Student: How does a small helical binder suit a site where oily and aromatic side chains lie among charged ones? Here the target is a fatty acid-binding protein-like molecule from oysters (Ostreidae).

Target sequence: MAQFNGTWEDREQDASMGPFLDAIGLGEYKDKYKDARSTVTYEVKGDNWKIKYVTSLYPDKPMEYDVTAGKEFDGKGPDGSDVKTVFTVVSDSELREDEKTNFEDGKNREFVIKRKINGDVMDVVVESVSAKASMTGKMYRKK

Starting minibinder: MTKEELQDEIEDVLVAVKLGLLSPKDYGKVVIEIIQDKSKGQYSEETIREEVKKVYKKMRKKNN

Structure prediction before any mutation:
């Protein structure tokens, strides 16, 4: 739990990103956003996690949310679609996030994000269930 | 800005935000806020939400 506390930053784009973007239909944006970087900040208090994401493209617009580990929470996509997320604490060093979007036309989209800490490095795996594709990346503890 | 220019900005924001976050909560709200800032109050929130829906549906039709 305490291992996640703080801010983590990516420092490079993994080679798997381009093929992953192709697989999920965003391949035309591979070059436009290759220099974008993000941070994630965790504040863990028991089962309650405060999570903040920031993209370098909009550094003054953080995306913040509070979660209770193991409890499903609801959100809305920009088109009003229902989004459901489960945030699972697998161990002191491993997290899993399951995201499912249900669209009005009956289609859905599922992502799984897995994060595993090894010291000052967090290995990240992002999986699109619907596209049967994944990518990897590394985030580094910001000192 | 024109509605066509607004739609172009919406597309850019939707991609940038989604690439930076694969988290569902509040990303729809953040998209609306960014577009409100970029349009400098020229369009109501209701109009911006309507245009976001149009753009997002177009992007989904192009993608799987």
């Amino acid at each position: 739990m305490a291992q996640f506390n703080g801010t983590w930053e990516d420092r490079e784009q993994d080679a798997s990103m381009g093929p992953f973007l192709d697989a999920i239909g965003l391949g035309e944006y591979k070059d436009k956003y290759k220099d974008a970087r993000s941070t994630v900040t965790y504040e863990v208090k028991g089962d309650n996690w405060k999570i903040k994401y920031v993209t370098s493209l909009y550094p003054d617009k953080p995306m913040e949310y509070d979660v209770t580990a193991g409890k499903e929470f609801d959100g809305k996509g920009p088109d009003g679609s229902d989004v459901k997320t489960v945030f699972t604490v697998v161990s002191d060093s491993e997290l899993r996030e399951d995201e499912k979007t249900n669209f009005e036309d009956g289609k859905n989209r599922e992502f799984v994000i897995k994060r595993k800490i090894n010291g000052d490095v967090m290995d990240v795996v992002v999986e699109s269930v619907s596209a049967k594709a994944s990518m990897t990346g590394k985030m580094y503890r910001k000192k | 800005m024109t509605k066509e220019e607004l739609q172009d900005e919406i597309e850019d924001v939707l991609v940038a935000v989604k690439l930076g976050l694969l988290s569902p909560k509040d990303y729809g709200k953040v998209v609306i806020e960014i577009i409100q800032d970029k349009s400098k109050g020229q369009y109501s929130e209701e109009t911006i939400r309507e245009e976001v829906k149009k753009v997002y549906k177009k992007m989904r039709k192009k993608n799987n």

Tutor: It has to cover nonpolar surface without burying unpaired charges. Every structure and binding verdict here comes from computation, not measurement. Spelled-out residue names belong to the binder, and three-letter names to the target.

Student: The first candidate changes leucine 21 to isoleucine, lysine 25 to proline and asparagine 63 to phenylalanine. The leucine touches Tyr53 and Met63, the lysine Phe73, the asparagine Gly25.

Tutor: Computed binding goes up, making this the working design. Isoleucine meets Phe111, phenylalanine meets Arg109, and proline rests against Tyr65 and Phe73, with a backbone hydrogen bond to Lys76. Added nonpolar contact may help, though no edit is isolated.

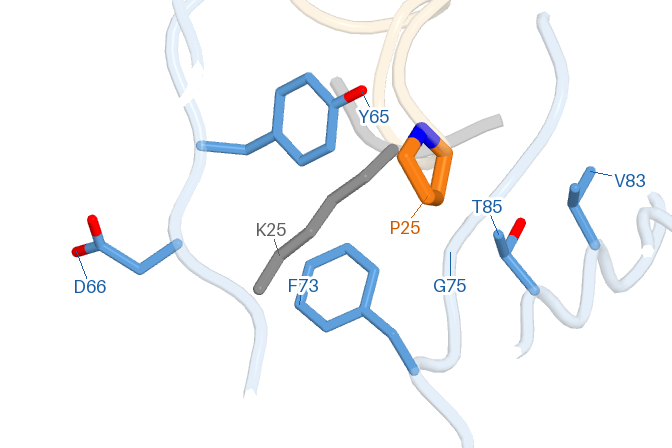
Lysine 25 to proline near Tyr65 and Phe73, with the old side chain gray, the new orange and target residues blue. Each close-up shows one of several predicted models, with close polar atoms joined by dashes; the text goes by what most predictions agree on, which may be fewer bonds.

Student: What about alanine 16 to leucine, tyrosine 27 to arginine, methionine 59 to isoleucine and lysine 62 to arginine? Their partners include Leu57, Pro78, Tyr29 and Glu28, respectively.

Tutor: The set is computed to be unfavorable. Leucine reaches Lys32 and Tyr33, while arginine 27 pairs with Glu99 but approaches Arg109. Repulsion and reduced packing at Pro78 and Tyr29 may outweigh the gains.

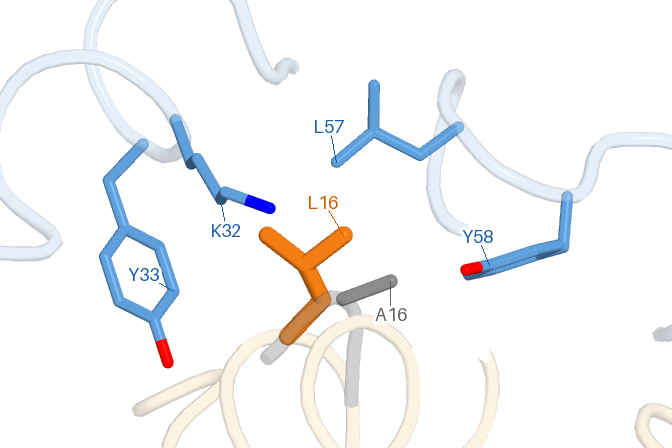
Alanine 16 to leucine, with Lys32, Tyr33 and Leu57.

Student: Next come valine 15 to lysine, serine 23 to glutamate, lysine 53 to glutamate and methionine 59 to aspartate. Valine and methionine touch Tyr29, serine grazes Glu99, and lysine 53 meets Asp79.

Tutor: They are predicted to weaken binding. Glutamate 23 pairs with Arg109, but lysine 15 loses Tyr33 and aspartate finds no steady partner. Charges probably suit this aromatic patch poorly.

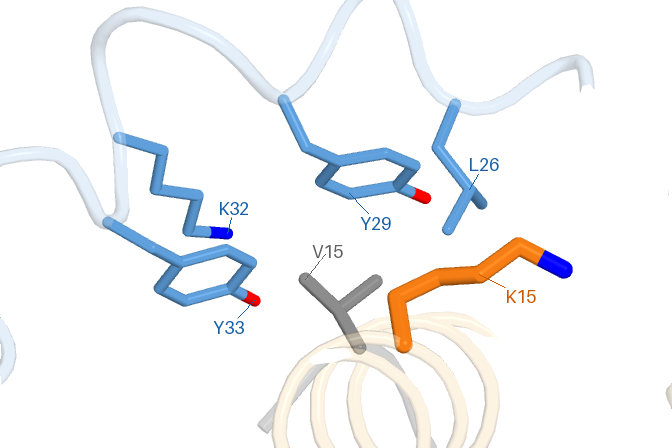
Valine 15 to lysine, with Leu26, Tyr29 and Tyr33.

Student: And lysine 18 to phenylalanine, isoleucine 34 to lysine and valine 52 to isoleucine? These contact Tyr33, Tyr58 and Pro78, respectively.

Tutor: Computed binding goes down. Phenylalanine gains Ile24, Leu26 and Phe111, and position 52 keeps Pro78. Lysine 34 loses Tyr58 and only brushes Lys61, which could be the cost.

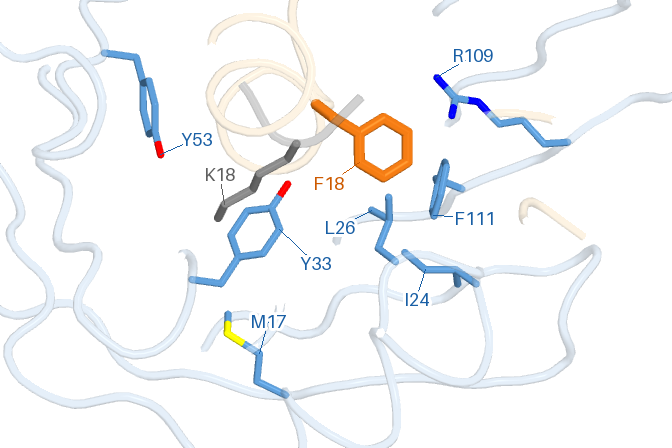
Lysine 18 to phenylalanine, with Ile24, Leu26 and Phe111.

Student: Consider valine 13 to serine, proline 25 to valine, arginine 60 to phenylalanine and phenylalanine 63 to threonine. Valine 13 touches Tyr58; the arginine pairs with Asp79 and Asp105.

Tutor: This is computed to be unfavorable, and the binder shifts. Serine hydrogen-bonds to Tyr58 and phenylalanine 60 meets Arg109, perhaps too little to replace the salt bridges.

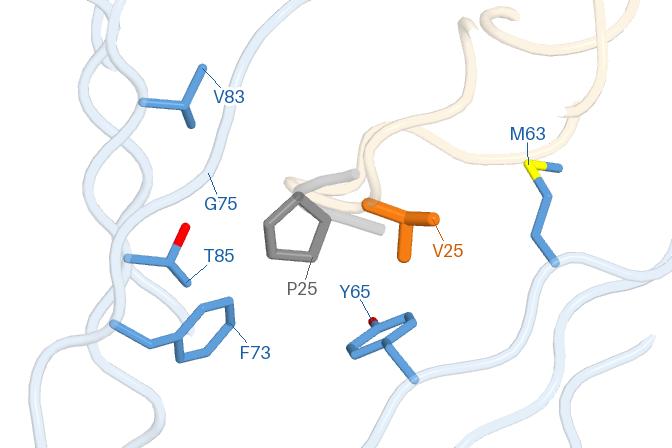
Proline 25 to valine, with Tyr65 and Phe73.

Student: How about proline 25 to isoleucine, beside Tyr65 and Phe73, with valine 30 to isoleucine, against Met63?

Tutor: Predicted binding barely moves, so the working design stays. The isoleucines keep Tyr65 and Met63, suggesting that one nonpolar contact simply replaces another.

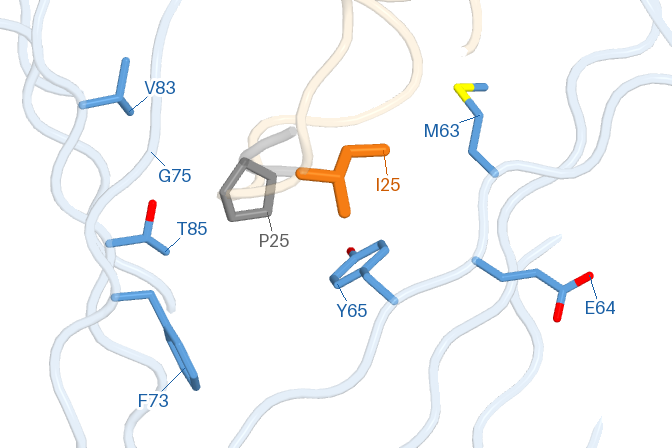
Proline 25 to isoleucine, with Met63, Tyr65 and Phe73.

Student: Now take alanine 16 to glycine, lysine 18 to phenylalanine, isoleucine 21 to leucine and leucine 22 to isoleucine. Their respective partners include Leu57, Tyr33, Phe111 and Val126.

Tutor: Computed binding is about level, and nothing carries forward. Phenylalanine finds Leu26 and Phe111, leucine 21 regains Tyr53 and Met63, and position 22 keeps its partners. Glycine makes little contact, so gains and losses may cancel.

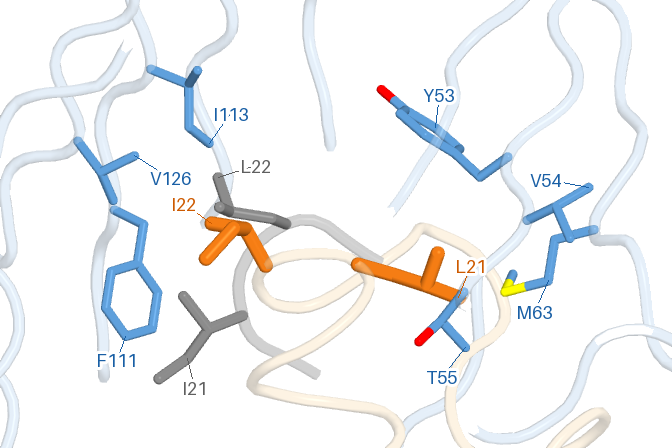
Leucine 22 to isoleucine and isoleucine 21 to leucine, with Tyr53, Ile113 and Val126.

Student: What of valine 30 to tyrosine and glutamate 33 to glutamine? Valine touches Met63; glutamate hardly reaches Lys61.

Tutor: The prediction is essentially unchanged, and neither is kept. Tyrosine retains Met63 and hydrogen-bonds to the Glu64 backbone, but proline 25 loses its Lys76 bond, possibly an even trade.

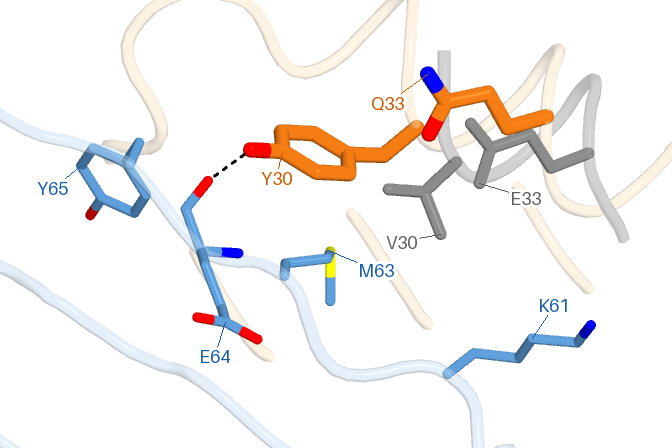
Valine 30 to tyrosine and glutamate 33 to glutamine, with Lys61, Met63 and Glu64.

Student: And valine 13 to asparagine, at Tyr58, with proline 25 to tyrosine, at Tyr65 and Phe73?

Tutor: The pair is predicted to weaken binding. Those partners remain, and asparagine adds a hydrogen bond. The Lys76 bond goes, but earlier candidates tolerate that, so the contacts give no clear explanation.

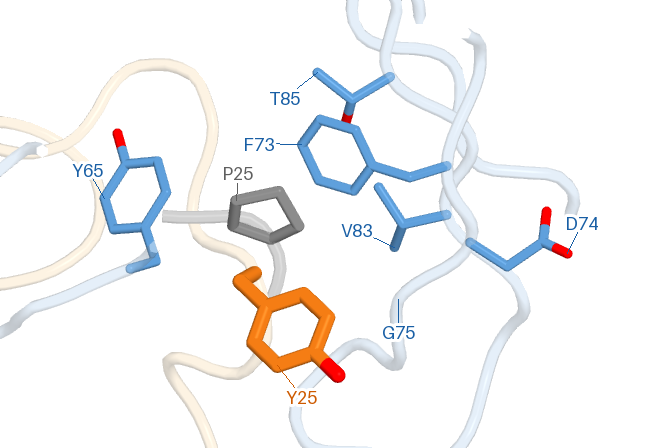
Proline 25 to tyrosine, with Tyr65 and Phe73.

Student: Next are valine 15 to isoleucine, glycine 20 to alanine, leucine 22 to phenylalanine and serine 23 to asparagine. Valine touches Tyr29 and Tyr33, leucine touches Ile113 and Val126, and the others graze Glu99.

Tutor: The combination is computed to be favorable and becomes the working design. Phenylalanine settles among Met17, Phe20, Val126 and Met135, plausibly filling an oily pocket. Credit is shared, since isoleucine keeps both tyrosines, alanine gains Thr55 and asparagine hydrogen-bonds to the Glu97 backbone.

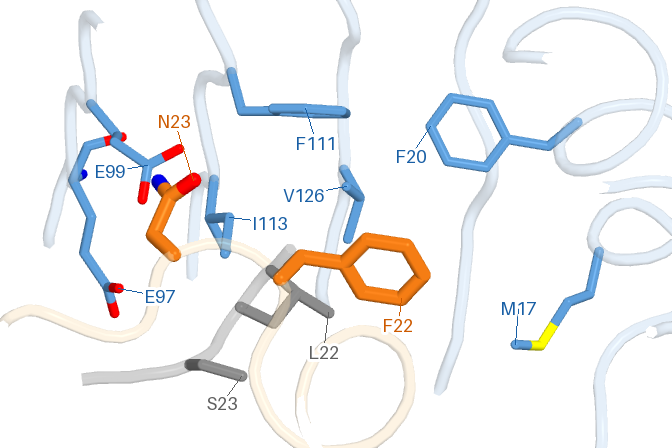
Leucine 22 to phenylalanine and serine 23 to asparagine, with Met17, Phe20 and Glu97.

Student: What about aspartate 12 to methionine, isoleucine 15 to valine, alanine 16 to tryptophan and aspartate 26 to glutamine? Aspartate 12 pairs with Lys32, alanine touches Tyr58, and aspartate 26 hydrogen-bonds to the Lys76 backbone.

Tutor: Computed binding goes down. Tryptophan spans Tyr33, Thr55 and Met63, but the binder shifts and both those aspartate interactions vanish. The bulky ring may displace useful contacts.

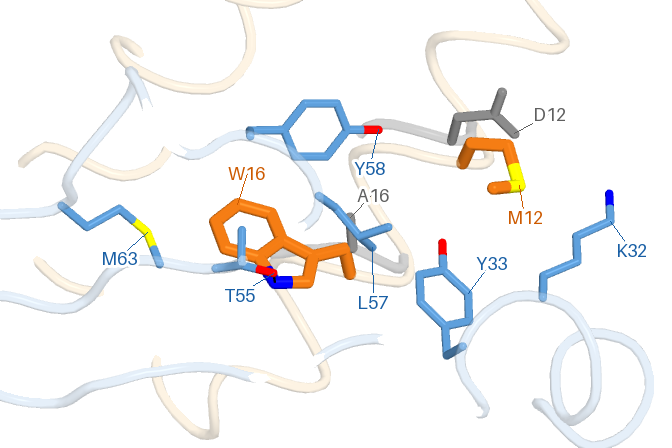
Alanine 16 to tryptophan and aspartate 12 to methionine, with Lys32, Tyr33 and Tyr58.

Student: Then glutamate 11 to serine, aspartate 12 to serine, phenylalanine 22 to glutamate and isoleucine 34 to valine? The acids contact Tyr29 and Lys32, the ring occupies its pocket, and the isoleucine lacks a steady partner.

Tutor: That is computed to be unfavorable. Glutamate 22 leaves the oily residues to pair with Arg115, close to negative Glu97. Emptying the pocket probably hurts, as may losing the Lys32 salt bridge.

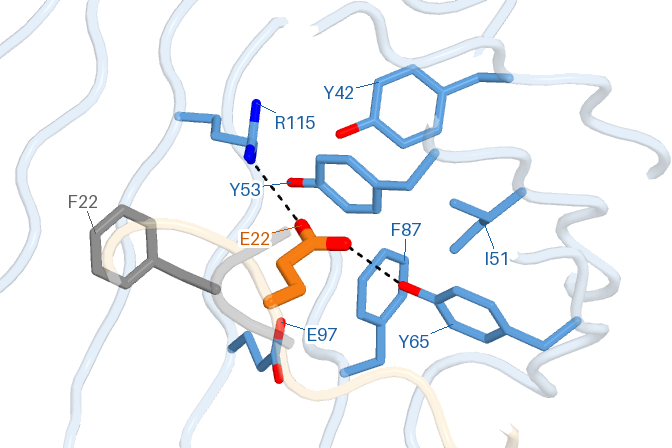
Phenylalanine 22 to glutamate, with the old binder overlaid on the new pose near Tyr53, Glu97 and Arg115.

Student: Consider isoleucine 15 to phenylalanine, lysine 18 to arginine, leucine 19 to phenylalanine and arginine 60 to histidine. Isoleucine and leucine touch Tyr33; lysine pairs with Glu99, arginine 60 with Asp105.

Tutor: These are predicted to weaken binding. Position 18 keeps its salt bridge, but position 60 loses its own. Phenylalanine 19 meets Met17 while phenylalanine 22 loses Met17 and Met135, suggesting competition for space.

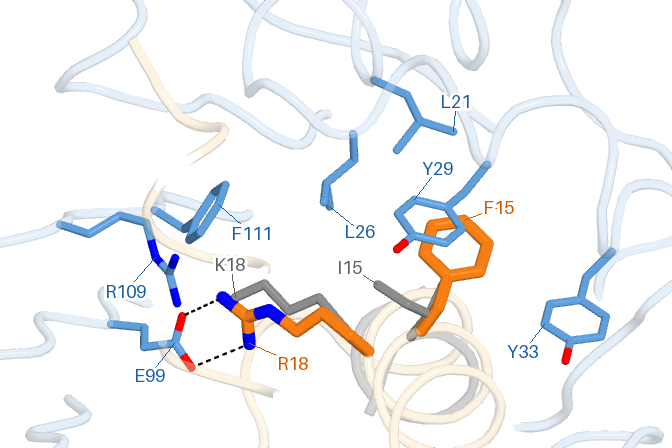
Isoleucine 15 to phenylalanine and lysine 18 to arginine, with Tyr29, Tyr33 and Glu99.

Student: And asparagine 23 to histidine, glutamate 33 to tyrosine, isoleucine 34 to glutamine and lysine 53 to glutamate? Asparagine contacts Glu97, Glu99 and Ile113, lysine touches Asp79, and the others have no steady partners.

Tutor: Computed binding falls. Histidine hydrogen-bonds to Glu99 but loses Glu97 and Ile113, and isoleucine 21 leaves Tyr53 and Met63. The ring may fit this loop poorly.

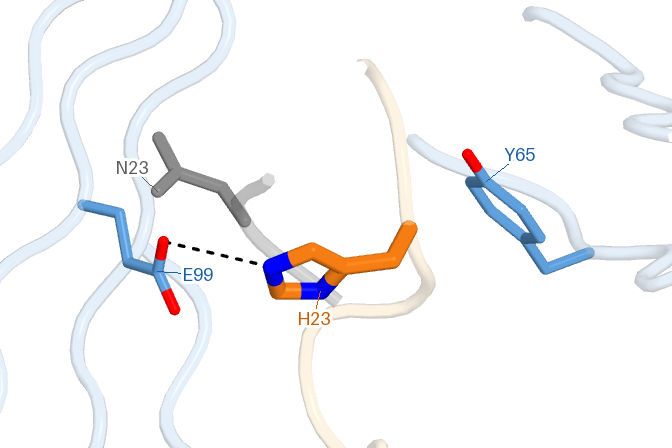
Asparagine 23 to histidine, with the old binder overlaid on the new pose near Tyr65 and Glu99.

Student: Now phenylalanine 22 to isoleucine, valine 30 to leucine, tyrosine 43 to phenylalanine and phenylalanine 63 to lysine. Position 22 holds the pocket, valine touches Met63 and Tyr65, and phenylalanine 63 touches Ile24, Leu26 and Arg109.

Tutor: Computed binding goes down sharply. Isoleucine makes only glancing contacts, and lysine loses Leu26 and Arg109. Removing two well-packed rings is the likely cause, though their shares are unknown.

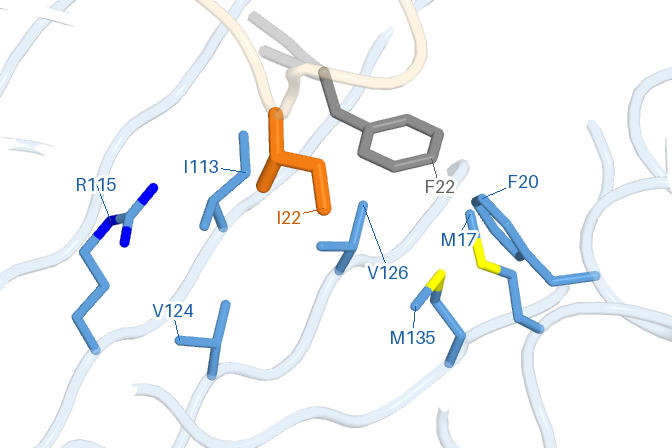
Phenylalanine 22 to isoleucine, with Met17, Phe20, Val126 and Met135.

Student: What about alanine 16 to glycine, lysine 18 to phenylalanine, glutamine 42 to glutamate and threonine 47 to glutamate? Alanine touches Tyr58, lysine contacts Glu99 and Phe111, and the others have no steady partners.

Tutor: They are predicted to strengthen binding, and all join the working design. Phenylalanine lies against Ile24, Leu26 and Phe111, while neither glutamate engages the target. That packing may repay the lost salt bridge, but the same ring appears in unfavorable and neutral candidates, so context seems to matter.

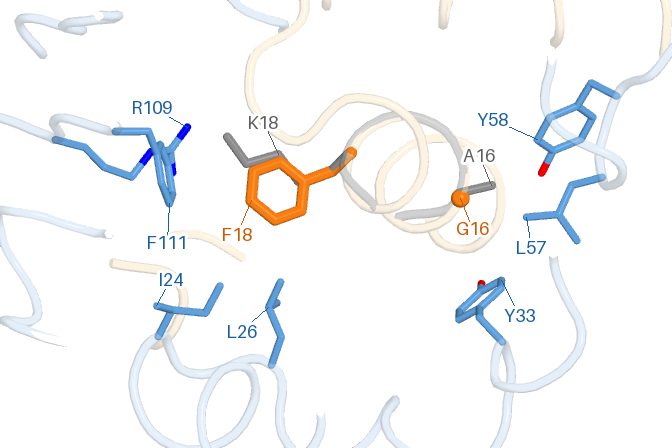
Lysine 18 to phenylalanine and alanine 16 to glycine, with Ile24, Leu26, Tyr58 and Phe111.

Student: And asparagine 23 to serine, at Glu97 and Glu99, with valine 30 to glutamine, at Met63?

Tutor: Computed binding goes up, and both are kept. Serine preserves the Glu97 hydrogen bond and adds Ile113; glutamine keeps Met63 and adds Tyr65. A compact loop residue and a longer reach from the helix may together improve the fit.

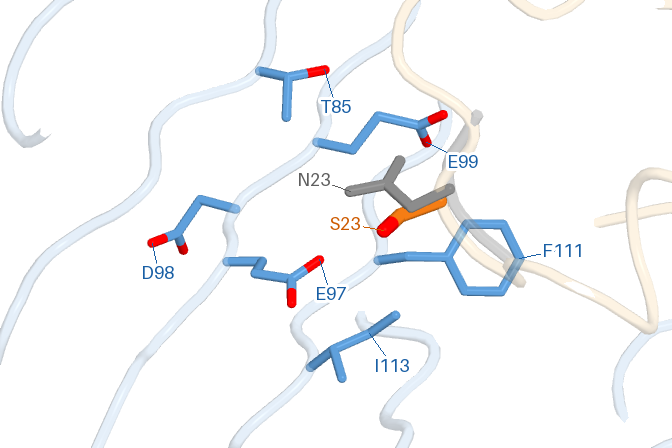
Asparagine 23 to serine, with Glu97, Glu99 and Ile113.

Student: Which design is best overall?

Tutor: This last one, whose predicted binding is far stronger than the starting design's.

Final sequence: MTKEELQDEIEDVLIGVFLAIFSPPDYGKQVIEIIQDKSKGEYSEEEIREEVKKVYKKMRKKFN

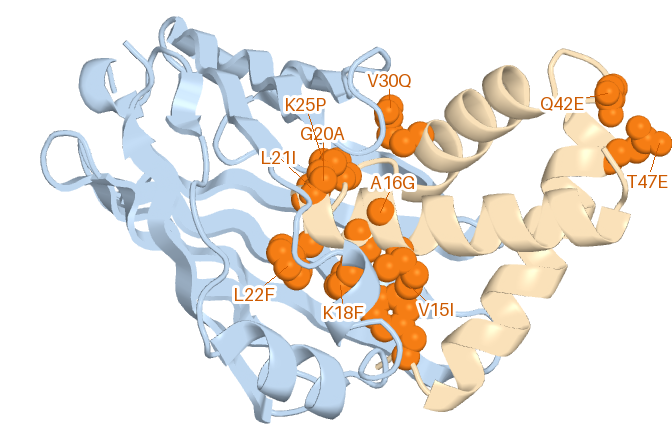
The final complex, with the target pale blue, the binder pale orange and side chains that differ from the start as orange spheres.

Student: So what does this target want?

Tutor: The predictions favor aromatic rings at binder position 22, among Met17, Phe20 and Met135, and at 18 and 63, near Leu26 and Phe111. They favor aliphatic side chains at 15 and 21 against target tyrosines, small residues at 16 and 20, and proline or isoleucine at 25. The preferred polar residues are serine 23 by Glu97 and glutamine 30 along Tyr65, with aspartate 12 and arginine 60 pairing with Lys32 and Asp105. Because edits come in groups, each preference is an inference. The predictions discourage charge at 15 or 22, bulky additions at 16, 19 or 23, and especially losing the rings at 22 and 63 together.